The starting design is a 116-residue nanobody set against the ribosomal silencing factor RsfS from Bacillota. All structures here are predicted, and the binding outcomes are computed from their interfaces rather than measured. Residues are numbered sequentially along each chain, not by an antibody scheme.

Target sequence: MKETIDAQVKGILETLYDKKALNILAIPVGDKTVLADWFIVCSGRATPQVKALCDELEDKAAGFGLTLRRREGYAEARWIVLDYGDILVHIFHPEERQYYNMEHLWDTDNGTIRYSEQRDAELR

Starting nanobody: QVQLVESGGGLVQPGGRLRLSCAASGFTGGIAFAQWYRQSPGTERELVAAIIWSVGYSDYGDSVKGRFTISRDNAKTTVYLEMNSLKPEDTATYYCSAQRGGNTYWGRGTQVTVSS

Structure prediction before any mutation:
Amino acid sequence: MKETIDAQVKGILETLYDKKALNILAIPVGDKTVLADWFIVCSGRATPQVKALCDELEDKAAGFGLTLRRREGYAEARWIVLDYGDILVHIFHPEERQYYNMEHLWDTDNGTIRYSEQRDAELR
Amino acid sequence: QVQLVESGGGLVQPGGRLRLSCAASGFTGGIAFAQWYRQSPGTERELVAAIIWSVGYSDYGDSVKGRFTISRDNAKTTVYLEMNSLKPEDTATYYCSAQRGGNTYWGRGTQVTVSS
Repeated sequence: MKETIDAQVKGILETLYDKKALNILAIPVGDKTVLADWFIVCSGRATPQVKALCDELEDKAAGFGLTLRRREGYAEARWIVLDYGDILVHIFHPEERQYYNMEHLWDTDNGTIRYSEQRDAELR
Repeated sequence: QVQLVESGGGLVQPGGRLRLSCAASGFTGGIAFAQWYRQSPGTERELVAAIIWSVGYSDYGDSVKGRFTISRDNAKTTVYLEMNSLKPEDTATYYCSAQRGGNTYWGRGTQVTVSS
């Protein structure tokens, strides 16, 4: 049985949030690129946390019905890409995220989930 | 002063191969993504392949998957499209694009014609 994409995206977002990732976004990109249907973007505070976020997600992803196809950038931990098929997860060091400004290219106001803001507002 | 210039297009027989190049001049690093698009007269521009520059992660449109390979060379600041097993339906003008600093840049295109 295939999990819906929304449930898989939510599982990833919760995992990253619970592991203290910064500035978590989910961006629907399927109409803009061949790379994926969703980009999930977050930051770690430093390279050890970038790796830890990646490790935690790899540990939890099977529970969402996701299989890792490819992983790039892990050793440098400046920009890690995790390929879960229709979902591409981007885990940045904060300097790399600011430098590339990638979400500006993909983030339209239609359908982007600003998860850190959403969850932080729920806890107030 | 930022320019993308495609080359390597031409006339080729079905089943043939071509390698397109896209030279990026005036860039001083910081390319986040690069892509190849194609367009035939009377159609909308089709995204063919994309690459995440820093890590080399790439993927393809269904119509070319398994036949085309996108790559890049950091030292030359150049994007490539290796096209194998070419078909008449691959006939198009091929454009490269790249994103840097939140901006999108386009090349002028190179013609690929697949015909016997």

In CDR1, the binder's Phe33 sits among the target's hydrophobic Leu35, Phe39, Trp79, Met102, Leu105 and Trp106. CDR2 lies across the neighbouring strands, where the binder's Tyr57 contacts the target's Leu35, Arg70, Glu72, Val81 and Leu88 and hydrogen-bonds to its Asp83. Framework residue Leu47 rests on the target's loop at Thr33 and Val34, while Gln99 of CDR3 meets target Leu105.

## Round 1: Positions 33 and 57

F33P+Y57L is predicted to bind far worse than the starting design, which remains the current lead. The variant cannot be placed reliably on the target, so its contacts are unknown. Both mutations remove a widely engaged aromatic ring, and proline may also distort CDR1, but their effects cannot be separated.

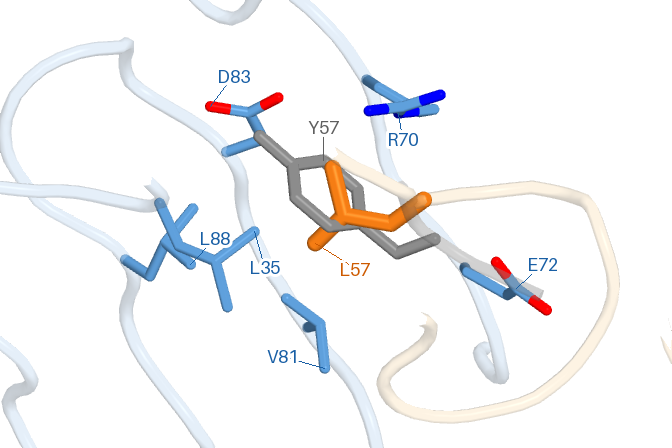
Y57L, with the old side chain in gray, the new one in orange, and target residues including Arg70, Val81 and Asp83 in blue. Dashes in these pictures mark polar contacts in a single prediction; the text goes by what most predictions agree on, which may be fewer bonds.

## Round 2: Positions 31 and 57

I31Y+Y57N is a poorer predicted binder and is set aside. Binder residue 31 only grazes target Tyr100 in either form. Asn57 keeps the hydrogen bond to target Asp83 but packs against Arg70 alone, while binder Asp59 gains a salt bridge to target Arg69. The reduced packing is the most visible change, though it need not be the cause.

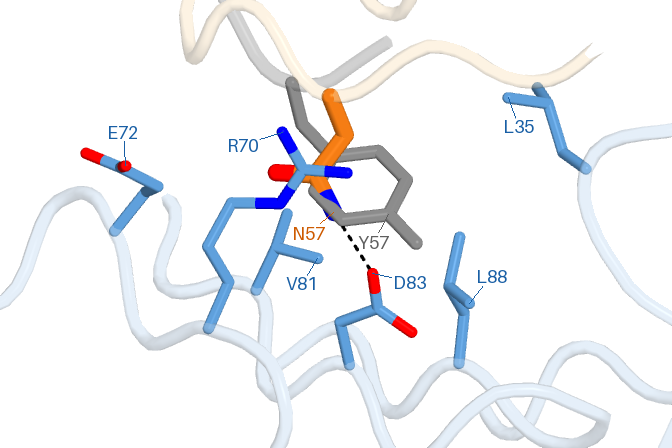
Y57N beside the target's Arg70, Glu72 and Asp83.

## Round 3: Positions 99, 101 and 104

Q99N+G101R+T104E is predicted to bind far better and becomes the current lead. Asn99 retains the contact with target Leu105 and adds a hydrogen bond to the Met102 backbone. Where Gly101 hardly reached the target, Arg101 lies against its Tyr99 and uses its own backbone to bond with target Tyr100 and Asn101. Glu104 settles onto Leu105, which threonine only brushed.

Elsewhere, binder Phe33 loses Leu105, Ala32 reaches target Met102, and Gln35 forms hydrogen bonds to target Thr33 and the Lys32 backbone. The gain plausibly comes from securing both sides of the hydrophobic patch, although no single mutation can be credited.

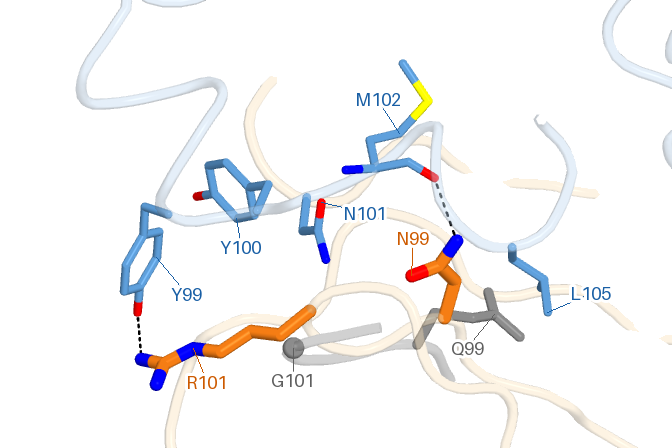
G101R and Q99N with the target's Tyr99, Tyr100, Asn101, Met102 and Leu105.

## Round 4: Positions 28 and 33

T28G+F33I yields a better predicted binder, and both mutations are carried forward. Ile33 keeps phenylalanine's target partners, Leu35, Phe39, Met102 and Trp106. Gly28 skims target Tyr99, whereas threonine had no consistent partner. Binder Gln35 gains contact with Trp106, and Arg101 loses its bond to target Asn101. The smaller, branched isoleucine may fit more comfortably, or glycine may relax CDR1.

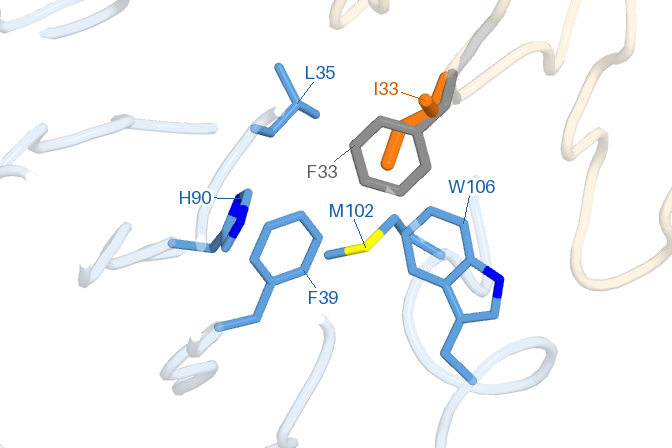
F33I among the target's Leu35, Phe39, Met102 and Trp106.

## Round 5: Positions 29 and 58

G29T+S58H leaves predicted binding about the same, so the current lead stands. His58 preserves serine's backbone hydrogen bond to target Arg70. Thr29 bonds to target Tyr99, which glycine merely approached, but binder Gly30 loses its own bond there. Likewise, binder Arg101 regains its bond to target Asn101 as Asn99 loses its bond to Met102. These exchanges may roughly cancel.

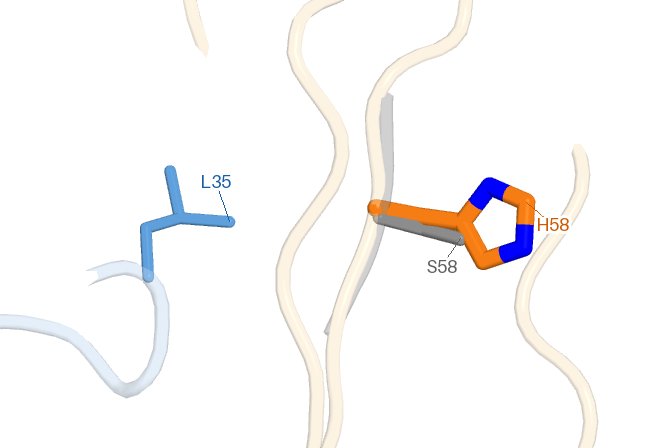
S58H shown with the target's Leu35.

## Round 6: Positions 30, 35 and 57

With G30I+Q35F+Y57E, the nanobody is predicted to bind far worse, and the mutations are dropped. No dependable model of the complex emerges. Phenylalanine cannot reproduce Gln35's side-chain hydrogen bonding, and Glu57 would bring negative charge near the target's Glu72 and Asp83. Either could hurt, as could replacing the flexible Gly30 beside target Tyr99.

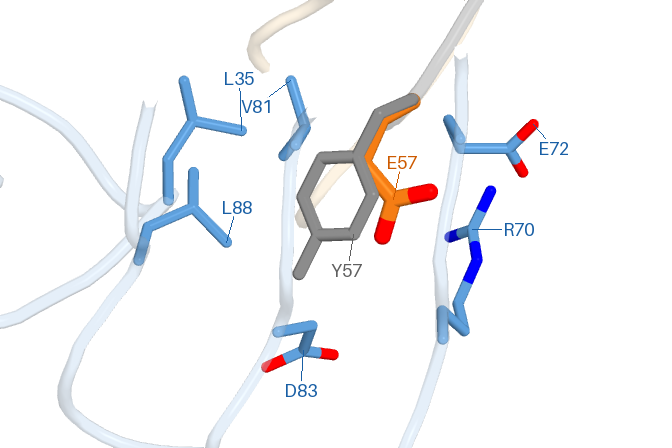
Y57E laid onto the earlier design's pose, near the target's Arg70, Glu72 and Asp83.

## Round 7: Positions 59 and 104

D59M+E104L is a far poorer predicted binder and is not kept. Met59 and Leu104 touch target Leu35 and Leu105 respectively, just as the acidic residues did. The losses appear elsewhere: binder Ile33 leaves target Phe39, and Gln35 no longer bonds to target Lys32 or Thr33. This suggests a shift in how the nanobody sits, which the local contacts do not explain.

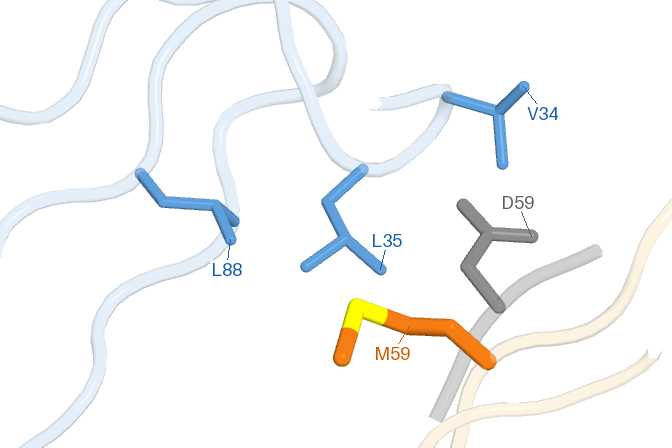
D59M with the target's Val34, Leu35 and Leu88.

## Round 8: Positions 32 and 33

A32Q+I33F is predicted to bind far worse than the current lead, which stays in place. Gln32 bonds to the backbone of target Tyr100 but gives up alanine's contacts with Trp79 and Met102. Phe33 trades target Met102 for Leu105, and binder Gln35 loses its hold on target Lys32 and Thr33. Since phenylalanine coexisted with those bonds in round 3, the larger residue at 32, alone or with Phe33, probably crowds the interface.

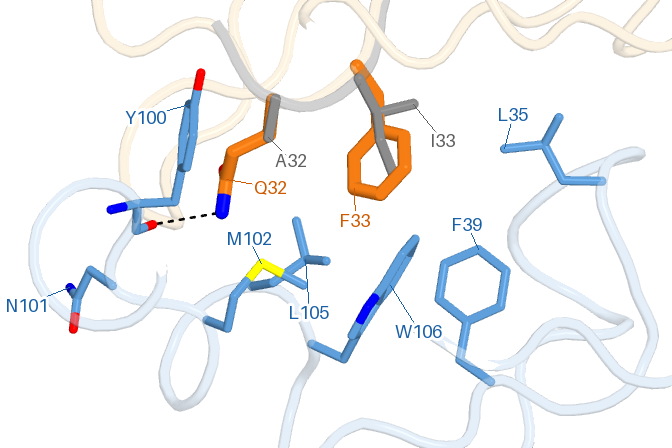
I33F and A32Q amid the target's Phe39, Tyr100, Met102 and Leu105.

## Round 9: Positions 57 and 58

Y57G+S58K is predicted to bind about as well as the current lead and is not adopted. Tyrosine's broad packing and its bond to target Asp83 disappear, along with Ser58's backbone bond to target Arg70; both new residues only graze target Leu35. In possible compensation, binder Val55 reaches target Val81, and Asp59 gains target Val34 and a salt bridge to Arg69. Despite its many contacts, Tyr57 appears dispensable in this setting.

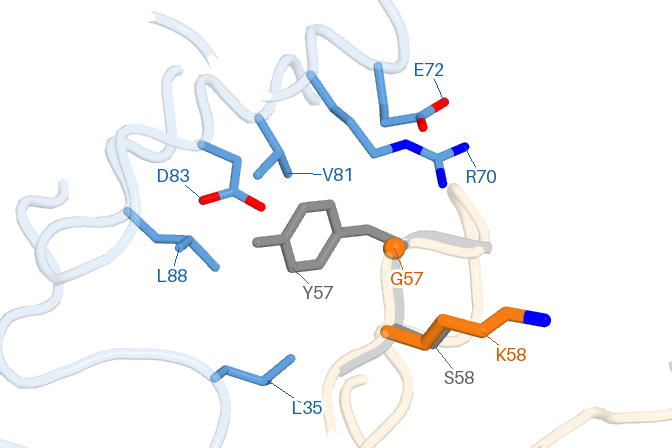
Y57G and S58K with the target's Leu35, Arg70, Val81 and Asp83.

## Round 10: Positions 54 and 57

S54L+Y57M is a better predicted binder and takes over as the current lead. Leu54 offers target Trp79 a larger nonpolar surface than serine did. Met57 retains most of tyrosine's packing across the strands, without the Leu35 contact or the hydrogen bond to target Asp83. Binder Asp59 gains target Val34 and the Arg69 salt bridge, and Arg101 again bonds to target Asn101. Better coverage of Trp79 and a more adaptable residue at 57 may both contribute.

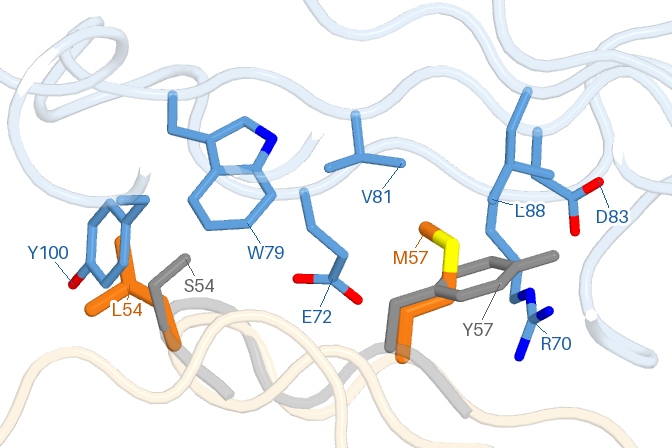
Y57M and S54L against the target's Arg70, Trp79, Val81 and Asp83.

## Round 11: Positions 33 and 102

I33Y+G102S makes a far poorer predicted binder and is discarded. Of isoleucine's target partners, Tyr33 keeps only Trp106. Ser102 bonds to target Asn101 and touches His104, but lacks glycine's backbone pairing with Tyr100 and Asn101. Binder Gln35 also loses its hydrogen bonds. Tyrosine may be too long and polar for the hydrophobic patch, although the altered CDR3 could share the blame.

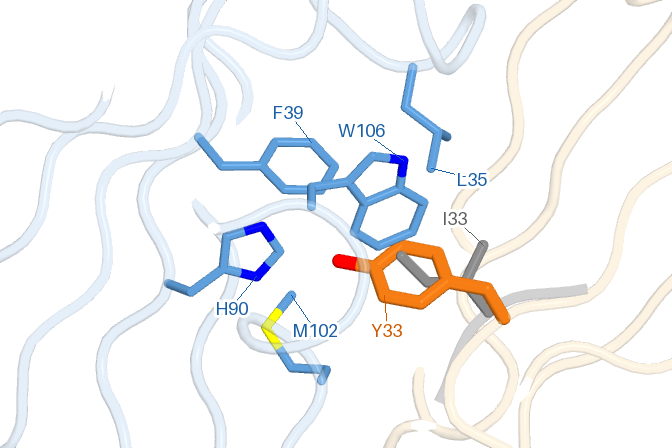
I33Y with the target's Leu35, Phe39, Met102 and Trp106.

## Round 12: Positions 28, 30 and 58

After G28S+G30V+S58T, predicted binding is essentially unchanged, as is the current lead. Ser28 remains marginal, and Thr58 keeps the backbone bond to target Arg70. Val30 replaces glycine's hydrogen bond to target Tyr99 with packing, perhaps offsetting binder Arg101's lost contact with that residue. Binder Ala32 and Gly102 lose links to target Trp79 and Tyr100, respectively, at no evident net cost.

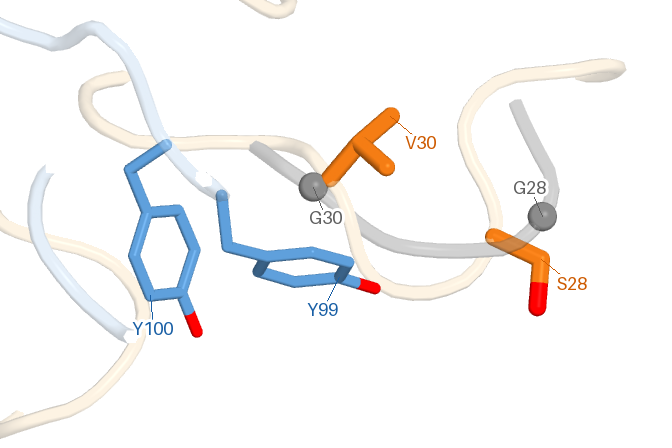
G30V and G28S near the target's Tyr99 and Tyr100.

## Round 13: Positions 35 and 101

Q35E+R101L is predicted to bind worse and goes no further. Glu35 still bonds to target Thr33 but loses its packing there and the bond to the Lys32 backbone, plausibly because a carboxylate lacks glutamine's hydrogen-bond donor. Leu101 stays against target Tyr99 without arginine's backbone bonds to Tyr100 and Asn101. Either set of losses could account for the decline.

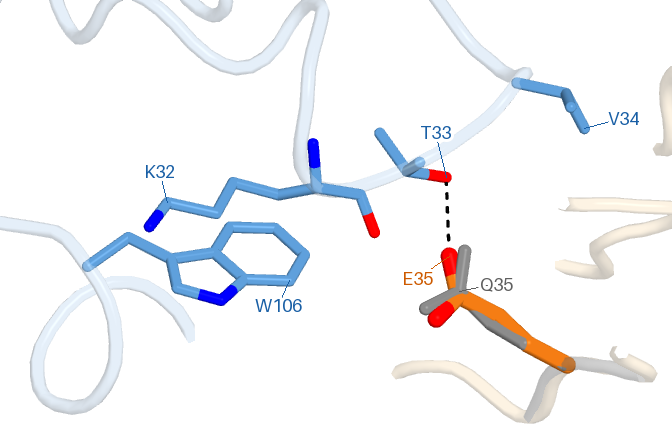
Q35E beside the target's Lys32, Thr33, Val34 and Trp106.

## Round 14: Positions 32 and 99

A32I+N99V gives a poorer predicted binder, leaving the current lead intact. Ile32 keeps alanine's partners, while Val99 contacts target Trp106 instead of Leu105 and loses the hydrogen bond to the Met102 backbone. Binder Ile33 also parts from Met102, and Arg101 and Gly102 lose their backbone bonds to target Tyr100. The two branched side chains may together disturb the alignment of CDR3.

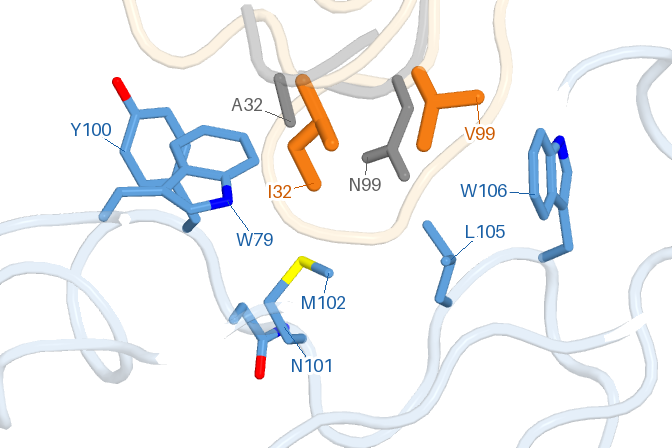
A32I and N99V among the target's Trp79, Tyr100, Met102 and Trp106.

## Round 15: Positions 33 and 99

I33L+N99G is a comparable predicted binder and is not carried forward. Leu33 keeps target Met102 and Trp106, exchanging Leu35 and Phe39 for Leu105. Gly99 loses the bond to Met102 and scarcely reaches Leu105, while binder Arg101 and Glu104 also shed interactions. The contacts do not explain why this costs so little, but asparagine at 99 appears replaceable in this combination.

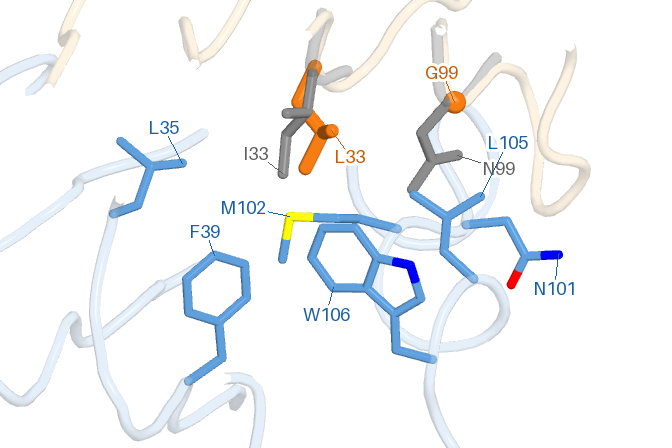
I33L and N99G with the target's Phe39, Met102, Leu105 and Trp106.

## Round 16: Positions 54, 55 and 59

L54Y+V55A+D59R is predicted to bind much like the current lead, which is retained. Tyr54 stays on target Trp79, and Ala55 touches target Val81 as well as Glu72. Arg59 replaces the salt bridge to target Arg69 with a close approach of like charges, but pairs with Asp83 and bonds to the Gly85 backbone. These new partners may balance both the repulsion and the hydrogen bonds lost by binder Tyr37 and Ser58.

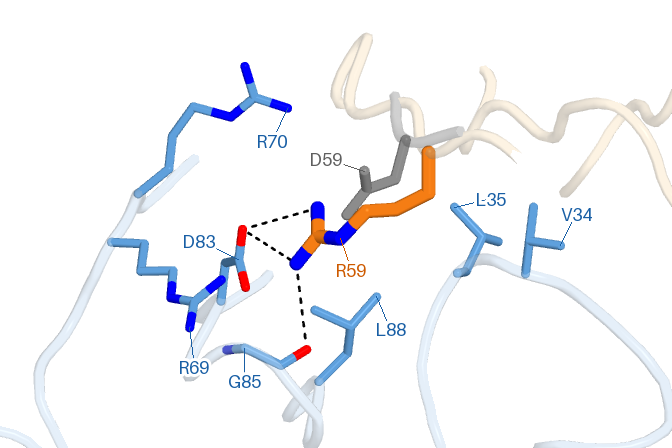
D59R near the target's Arg69, Asp83 and Gly85.

## Round 17: Positions 33 and 59

I33W+D59Y is predicted to bind far worse and is rejected. Trp33 reaches target Leu88 but loses Trp106. Tyr59 lies against target Leu35, Arg70 and Leu88, giving up Val34 and the Arg69 salt bridge. Once more, binder Gln35 detaches from target Lys32 and Thr33, suggesting that the added bulk keeps the nanobody from seating against that loop.

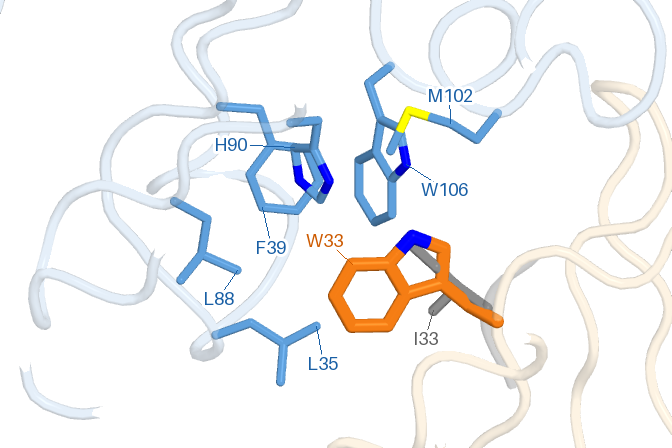
I33W among the target's Leu35, Phe39, Leu88, Met102 and Trp106.

## The final design and what the target favors

The best design is the one from round 10, a far better predicted binder than the start, with a confidently modelled interface. It carries T28G+F33I+S54L+Y57M+Q99N+G101R+T104E.

Final nanobody: QVQLVESGGGLVQPGGRLRLSCAASGFGGGIAIAQWYRQSPGTERELVAAIIWLVGMSDYGDSVKGRFTISRDNAKTTVYLEMNSLKPEDTATYYCSANRRGNEYWGRGTQVTVSS

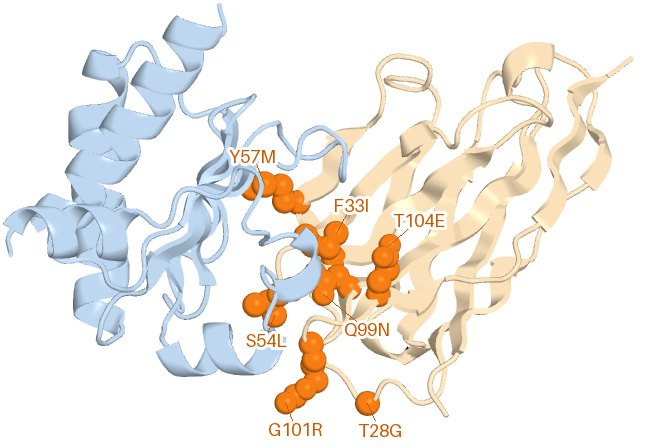
The final complex, with the target in pale blue, the binder in pale orange, and side chains that differ from the start as orange spheres.

Because mutations always came in combination, preferences at single positions remain inferences. At the centre, the predictions favor a small binder residue at 32 and a medium-sized aliphatic one at 33, facing the target's hydrophobic patch around Met102 and Trp106. Beside these, they favor Gln35 bonding to target Lys32 and Thr33. Once formed, those bonds are missing from every far poorer variant that could be modelled reliably. In CDR3, the favored combination is Asn99, Arg101, Gly102 and Glu104, which pairs with the target's backbone from Tyr100 to Met102 and covers its Leu105.

CDR2 is more permissive. The predictions favor Leu54 on target Trp79 together with Met57 across the strands, and a charged residue at 59 able to pair with target Arg69 or Asp83. Binder positions 28 to 30 and 58 tolerate several substitutions. The predictions disfavor combinations that enlarge residue 32, put proline or an aromatic ring at 33, replace Gln35, or exchange the charge at 59 for a bulky neutral side chain.